Designing an antibody Fv against an EthD domain-containing protein

The target is an EthD domain-containing protein from Leotiomycetes: MAPPGLLWVNSKITSPQVSKDSFNKWYNQVHIPDIFASQGIESACRYKSTNPSADHPYLALYHIKDLDFLISAEFQAIPRTSTDYFPGPTHLCFDYAHFTSRIYEHIDTYEPDPVVSAAQRILISLL

The starting Fv, with its heavy chain (HC) and light chain (LC) each numbered sequentially: VH: EVQLVESGGGLMRPGGSLKLSCAASGFDFDEYILSWVRQTPEKRLEWVAYIFWSSTLTYYADTEKGRFTISRDNAKNTLYLQLSSLKIEDTAMYYCVRSEFEQDGEFYWGQGTSVTVSS VL: DIKMTQSPSSMYASLGERVTFTCKASQDISYGLSWFQQRPGKSPKTLIYRARKLQDGVPSRFSGSGSGQDYSLTISSLEYEDMGVYFCLQGSKPPRTFGGGTKLELK

Predicted starting complex, target first:
Amino acid sequence: MAPPGLLWVNSKITSPQVSKDSFNKWYNQVHIPDIFASQGIESACRYKSTNPSADHPYLALYHIKDLDFLISAEFQAIPRTSTDYFPGPTHLCFDYAHFTSRIYEHIDTYEPDPVVSAAQRILISLL
Amino acid sequence: EVQLVESGGGLMRPGGSLKLSCAASGFDFDEYILSWVRQTPEKRLEWVAYIFWSSTLTYYADTEKGRFTISRDNAKNTLYLQLSSLKIEDTAMYYCVRSEFEQDGEFYWGQGTSVTVSS
Amino acid sequence: DIKMTQSPSSMYASLGERVTFTCKASQDISYGLSWFQQRPGKSPKTLIYRARKLQDGVPSRFSGSGSGQDYSLTISSLEYEDMGVYFCLQGSKPPRTFGGGTKLELK
Repeated sequence: MAPPGLLWVNSKITSPQVSKDSFNKWYNQVHIPDIFASQGIESACRYKSTNPSADHPYLALYHIKDLDFLISAEFQAIPRTSTDYFPGPTHLCFDYAHFTSRIYEHIDTYEPDPVVSAAQRILISLL
Repeated sequence: EVQLVESGGGLMRPGGSLKLSCAASGFDFDEYILSWVRQTPEKRLEWVAYIFWSSTLTYYADTEKGRFTISRDNAKNTLYLQLSSLKIEDTAMYYCVRSEFEQDGEFYWGQGTSVTVSS
Repeated sequence: DIKMTQSPSSMYASLGERVTFTCKASQDISYGLSWFQQRPGKSPKTLIYRARKLQDGVPSRFSGSGSGQDYSLTISSLEYEDMGVYFCLQGSKPPRTFGGGTKLELK
């Protein structure tokens, strides 16, 4: 069993055929739900760089309880196509955006006030 | 100028052991997945093993059945394959290969090191 | 494991001919296919990745096509330097598996 960790993914749009709005809609409404459906991640967050000149402005962070998921058939079966969001003939996200990844092993978690952190997590989970 | 240079091959009898090395340069070694791929005398290509950049994740093909160990030394920019309990079927050219994690795209191949197992 | 079948196993062709190699997967691999060339005595060299993308530095006479389970590599006009063995590889589903190769010899 591999340790828990983080999948860090930077991305940028590489084709004018895919708009910022369309890319982010795909990411949020299709891709992240598909990744959750694989049962391999615990949570996901998406971020956008505050630097308007950033080369890869989009960031996704995925918390993974078992890093062996990243070499599993379940991870590789996650769809990389969408006929609604990526033009033909392939409909592949890789033909319209560039993704770079880093994998980090969990070392430690710091919670300076566990009571406050627990309350914040309960609030988030009720949304 | 990605460079991958294999060494350590040779002629062995069945049951023997060898350690193959791959010296890498021209890229940030500790940021890439590295693999061993072999080519049999019949020219078939087979993925033998691969290893993630921290050595946390490794994969081995069923064909070696736990006889091989992949490892890496990021301080030395070197990939290793320990071959043990060699069989005649392990005779092949062994290549070091660098690939990307998600975007299954460009592959960089070394020149290979030859392993011959015969009685 | 996904089986990759290449046919034919060998062929002869003349300079200037259009040559097509085929590769069939036992399952849908959704464009997760690469093509490699191996010249005699040399290591493999990538020609095409993601079924259709030409690797930088590869001549434009090479092209890839196909979808699903069926993929092709085409040389539009054969040149002397194109002699060698051509392999496909699927990387869509573990384990990554190679085709058996097609040997191309010039007349």

Every structure and outcome here is computed, and none has been measured.

What does HC Y50->N + HC T58->D + HC F101->Y + LC R52->K do to the starting design?

Prediction: The set is predicted to impair binding and is dropped. Originally, HC F101 in CDR-H3 nestles among target L70, F75, S101 and I103, LC R52 rests on target T90, and HC Y50 and T58 graze target I71. The mutant cannot be placed reliably. A tyrosine hydroxyl may suit that largely nonpolar site poorly, but any of the mutations could be responsible.

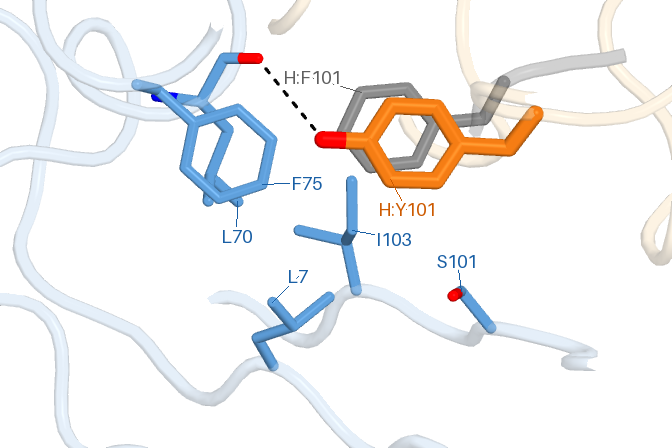
HC F101->Y near target L70, F75, S101 and I103, with the old side chain gray, the new one orange and target residues blue. The close-ups each come from a single predicted structure, whose polar contacts are dashed; the discussion ignores those that don't recur across predictions.

How does LC R50->N fare in CDR-L2?

Prediction: Predicted affinity decreases, so the starting design stays. The arginine lies against target F94, hydrogen-bonds to its backbone and forms a salt bridge with target D95. Short, neutral asparagine probably cannot do all this, though the mutant's binding position is too uncertain to confirm it.

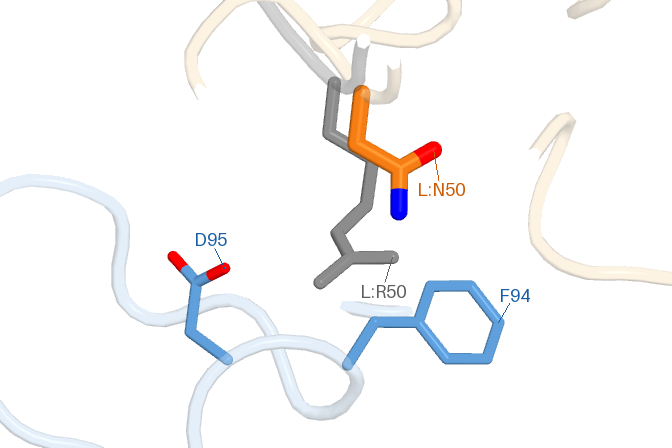
LC R50->N beside target F94 and D95.

What happens with LC P94->N in CDR-L3?

Prediction: This mutation is predicted to strengthen binding greatly, and the design becomes the current lead. Proline simply leans on target Q76. Asparagine hydrogen-bonds to the backbone of target I71, while its own backbone bonds to Q76. Proline has neither a polar side chain nor a backbone NH, so the gain plausibly comes from satisfying polar groups on this helical part of the target. LC R50 also picks up contact with target L92.

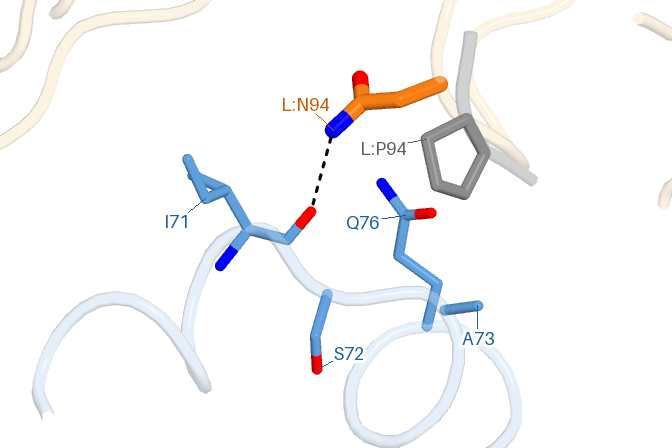
LC P94->N with target I71, S72, A73 and Q76.

What is the effect of HC S54->T in CDR-H2?

Prediction: Predicted affinity is essentially unchanged, and serine stays. It has no consistent target contact, and threonine, with its extra methyl, only brushes target I103. Nearby, HC T56 meets target P3 and HC Y59 meets target I71, to no evident benefit.

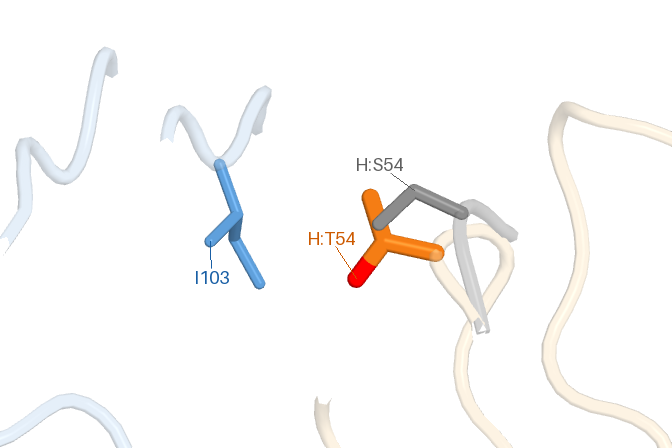
HC S54->T next to target I103.

How does the current lead respond to HC W53->Q + LC S30->H + LC R52->I?

Prediction: The calculation is indifferent, and the set is not kept. HC W53 covers target strand residues S101, R102 and I103, whereas glutamine hydrogen-bonds to the S101 backbone. LC I52 still touches target T90, but LC positions 52 and 53 lose their salt bridges to target D95. LC H30 stays peripheral, and HC E100 gains a hydrogen bond to target H98. Gains and losses may cancel.

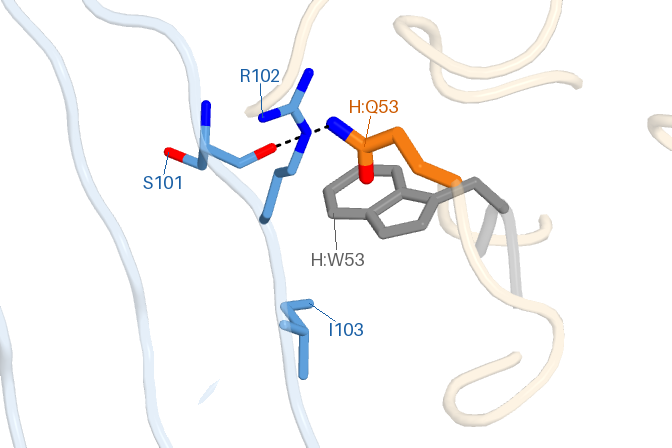
HC W53->Q against target S101, R102 and I103.

What comes of HC L57->I + HC F101->K + LC Y31->V + LC S92->T?

Prediction: The combination is predicted to diminish binding sharply and is discarded. In the current lead, HC L57 touches target L67 and L70, HC F101 touches target F75 and S101, and LC Y31 covers target T90 and L92. LC S92 only skims target Q76. No trustworthy complex emerges for the mutant. Removing aromatic rings and bringing a charge near F75 are plausible costs, but this round cannot separate them.

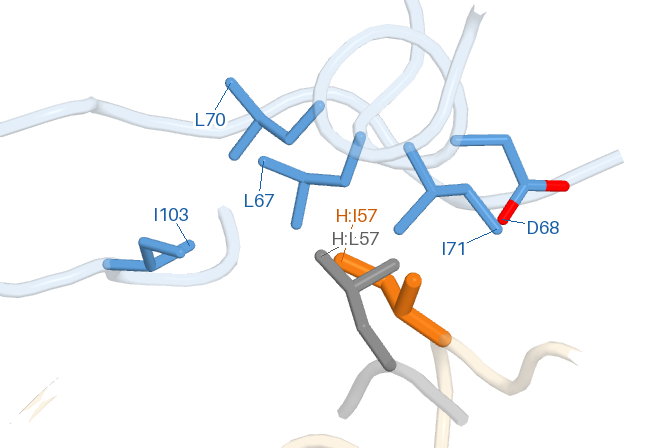
HC L57->I among target L67, D68, L70, I71 and I103.

And HC L57->V + LC G32->I + LC R52->I?

Prediction: These mutations are predicted to improve binding, and all are carried forward. HC V57 keeps target L67 and trades L70 for I71, while HC F52 picks up L70. LC G32 has no side chain to offer, but isoleucine reaches target L92 and F94. LC I52 gives up the salt bridge to target D95 and lies against target P89 and T90. Fuller nonpolar coverage probably outweighs the lost charge pairing, though no mutation earns individual credit.

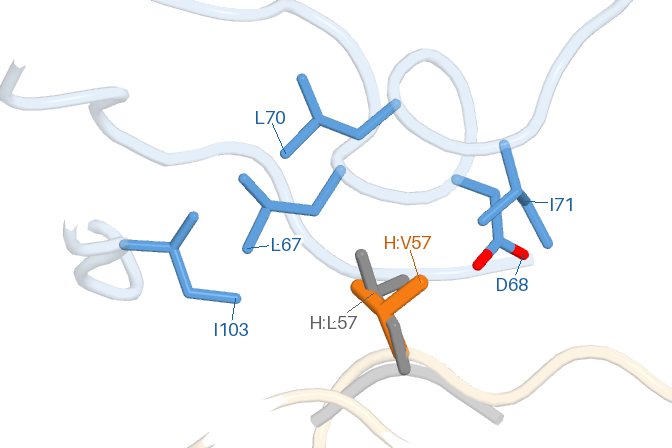
HC L57->V alongside target L67, L70 and I71.

Where does HC E31->D + LC Y31->H + LC I52->L leave things?

Prediction: Predicted binding holds about level, so the current lead stands. Aspartate preserves the CDR-H1 salt bridge to target R102. LC H31 keeps target T90 but loses tyrosine's contact with target L92 and its hydrogen bond to the target P89 backbone. LC L52 likewise keeps T90 and loses P89, while HC V57 gains target I103. This suggests that the loop contacts have some slack.

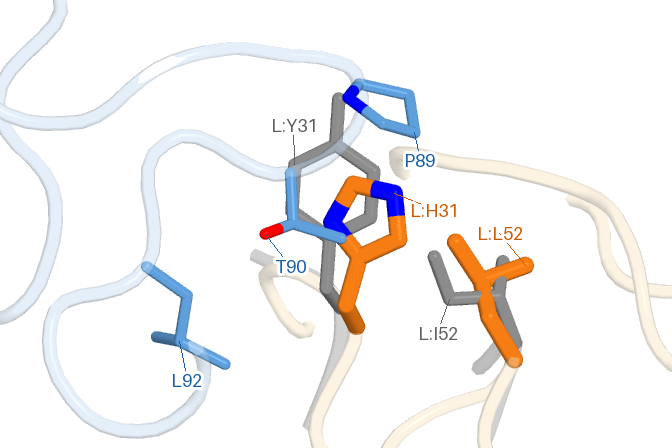
LC Y31->H + LC I52->L at target P89, T90 and L92.

What does the calculation make of HC F52->W + HC T56->N + HC Q103->H?

Prediction: Predicted affinity decreases steeply, and the set is left behind. HC W52 retains target L70 and I103 but loses I71, and HC V57 slips off target L67 and I71, perhaps displaced by the bulkier ring. HC N56 keeps the hydrogen bond to target E105 but loses target P3. HC H103 still touches target F94, yet lacks glutamine's packing and backbone hydrogen bond with target F99. Either CDR-H2 or CDR-H3 could account for the drop.

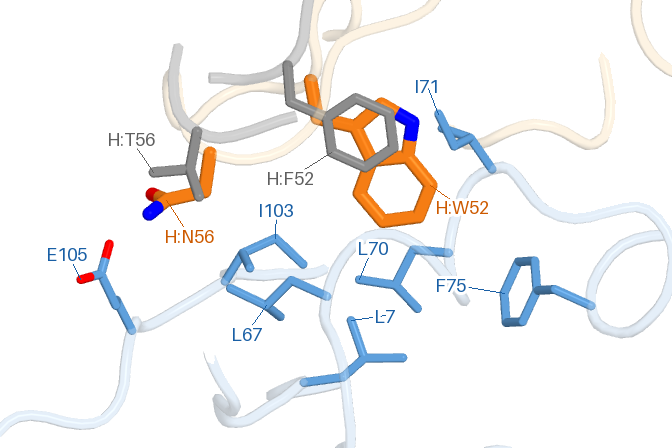
HC F52->W + HC T56->N with target L67, L70, I71, I103 and E105.

What does HC S54->T do in the current lead, now that HC V57 is nearby?

Prediction: Again the calculation shows no real preference, and serine remains. Both side chains sit at the fringe of target I103, apparently too far out for a methyl group to matter.

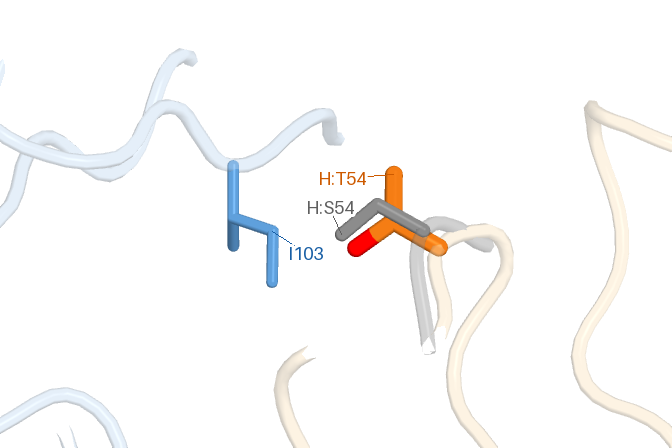
HC S54->T near target I103.

How about HC S54->D + LC Y31->N + LC S92->T?

Prediction: This trio is strongly disfavored by the calculation and is not adopted. LC N31 keeps only target T90, letting go of L92 and the P89 backbone, and LC I52 also loses P89. HC D54 and LC T92 remain marginal, at target I103 and Q76 respectively, while HC T56 leaves target P3. Histidine at LC 31 shed the same contacts without a net penalty, so those losses alone do not explain the result. The missing ring, the added charge or LC T92 could each contribute.

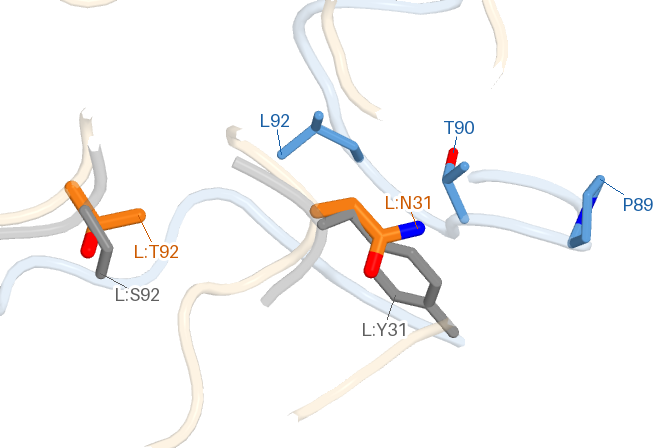
LC Y31->N + LC S92->T, shown with target P89, T90 and L92.

What follows from HC Y50->G + LC S30->T + LC Y31->F?

Prediction: The set is predicted to weaken binding, so the current lead is retained. Glycine removes the ring that HC Y50 lays against target I71. LC F31 still covers target T90 and L92 but has no hydroxyl for the P89 backbone, and LC T30 stays at the edge of L92. HC W53 gains a hydrogen bond to the target S101 backbone. Since the P89 bond seemed expendable earlier, uncovering I71 is the likelier cost, though it is not tested alone.

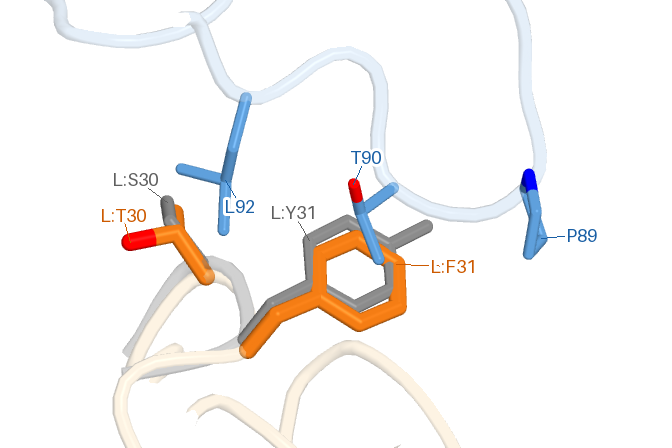
LC Y31->F + LC S30->T by target P89, T90 and L92.

What is the result of HC E102->F in CDR-H3?

Prediction: The swap is predicted to impair binding, and glutamate stays. It lies against target F75 and F94 while forming a salt bridge with target R80. Phenylalanine keeps only F94, and a new contact between HC Q103 and target H98 does not compensate. Despite its aromatic neighbors, this position seems to suit a flexible chain with an acidic tip.

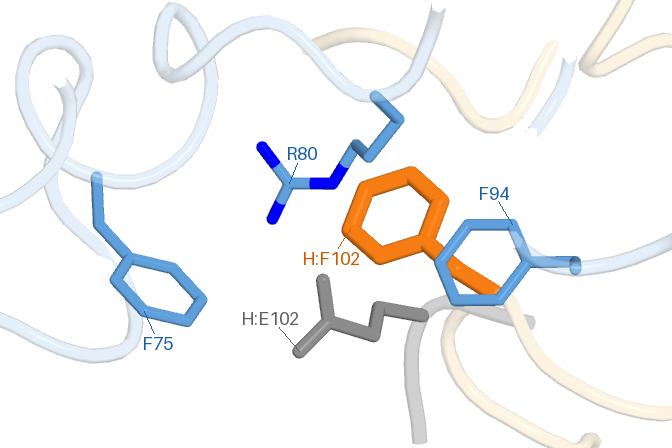
HC E102->F with target F75, R80 and F94.

What happens with HC T56->I + LC S30->H + LC K53->Q + LC S92->D?

Prediction: Together they are predicted to boost binding, and this design becomes the current lead. HC I56 stays on target P3 but gives up threonine's contact and hydrogen bond with target E105. LC K53 hardly reaches target D95, whereas glutamine hydrogen-bonds to it. LC H30 and D92 remain on the margins of target L92 and Q76. The new bond and a more nonpolar partner for P3 may help, but the contacts do not clearly account for the gain.

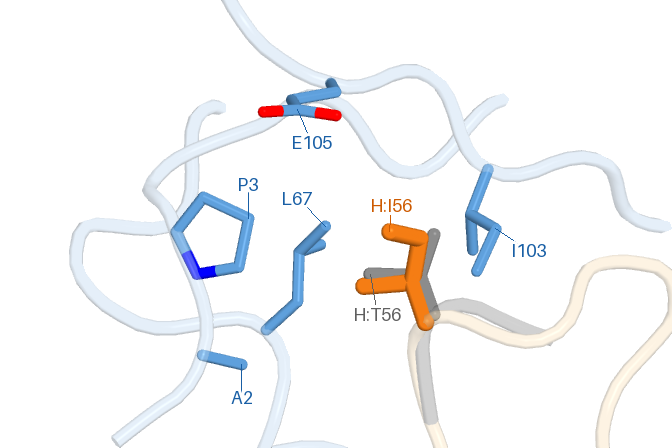
HC T56->I near target P3, L67, I103 and E105.

That design is the best overall, with a confidently modelled interface and predicted binding far stronger than at the start: VH: EVQLVESGGGLMRPGGSLKLSCAASGFDFDEYILSWVRQTPEKRLEWVAYIFWSSIVTYYADTEKGRFTISRDNAKNTLYLQLSSLKIEDTAMYYCVRSEFEQDGEFYWGQGTSVTVSS VL: DIKMTQSPSSMYASLGERVTFTCKASQDIHYILSWFQQRPGKSPKTLIYRAIQLQDGVPSRFSGSGSGQDYSLTISSLEYEDMGVYFCLQGDKNPRTFGGGTKLELK

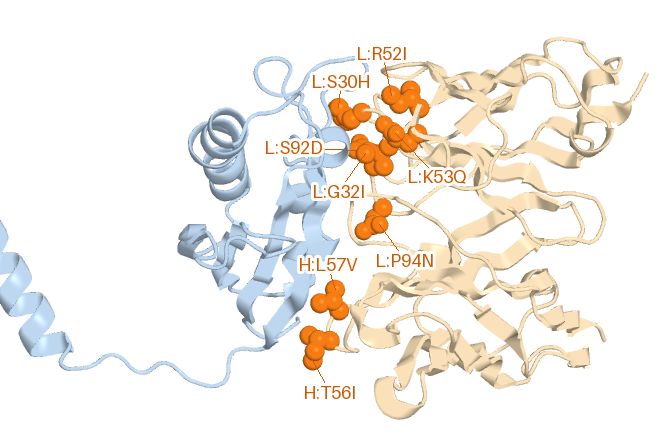
The final complex, with the target pale blue, the binder pale orange and side chains that differ from the start as orange spheres.

So what does this target want? The predictions favor nonpolar cover for its L67, L70, I71, F75 and I103, supplied by aromatic HC Y50, F52, Y59 and F101 and compact HC V57. Across the interface, they favor a ring at LC 31 and aliphatic side chains at LC 32 and 52, around target P89, T90 and L92. Most of these preferences are inferred from grouped mutations.

The clearest evidence, from single mutations, concerns polar partners. The calculation prefers asparagine at LC 94 for target I71 and Q76, arginine at LC 50 for target F94 and D95, and glutamate at HC 102 for target R80. The best design also keeps an acid at HC 31 for target R102, and has glutamines at HC 103 for the target F99 backbone and at LC 53 for D95.

The predictions argue against trading LC R50 for a short neutral residue or HC E102 for an aromatic one. More tentatively, they disfavor shrinking HC Y50, enlarging HC F52, adding polarity at HC 101, removing the ring at LC 31 and placing threonine at LC 92.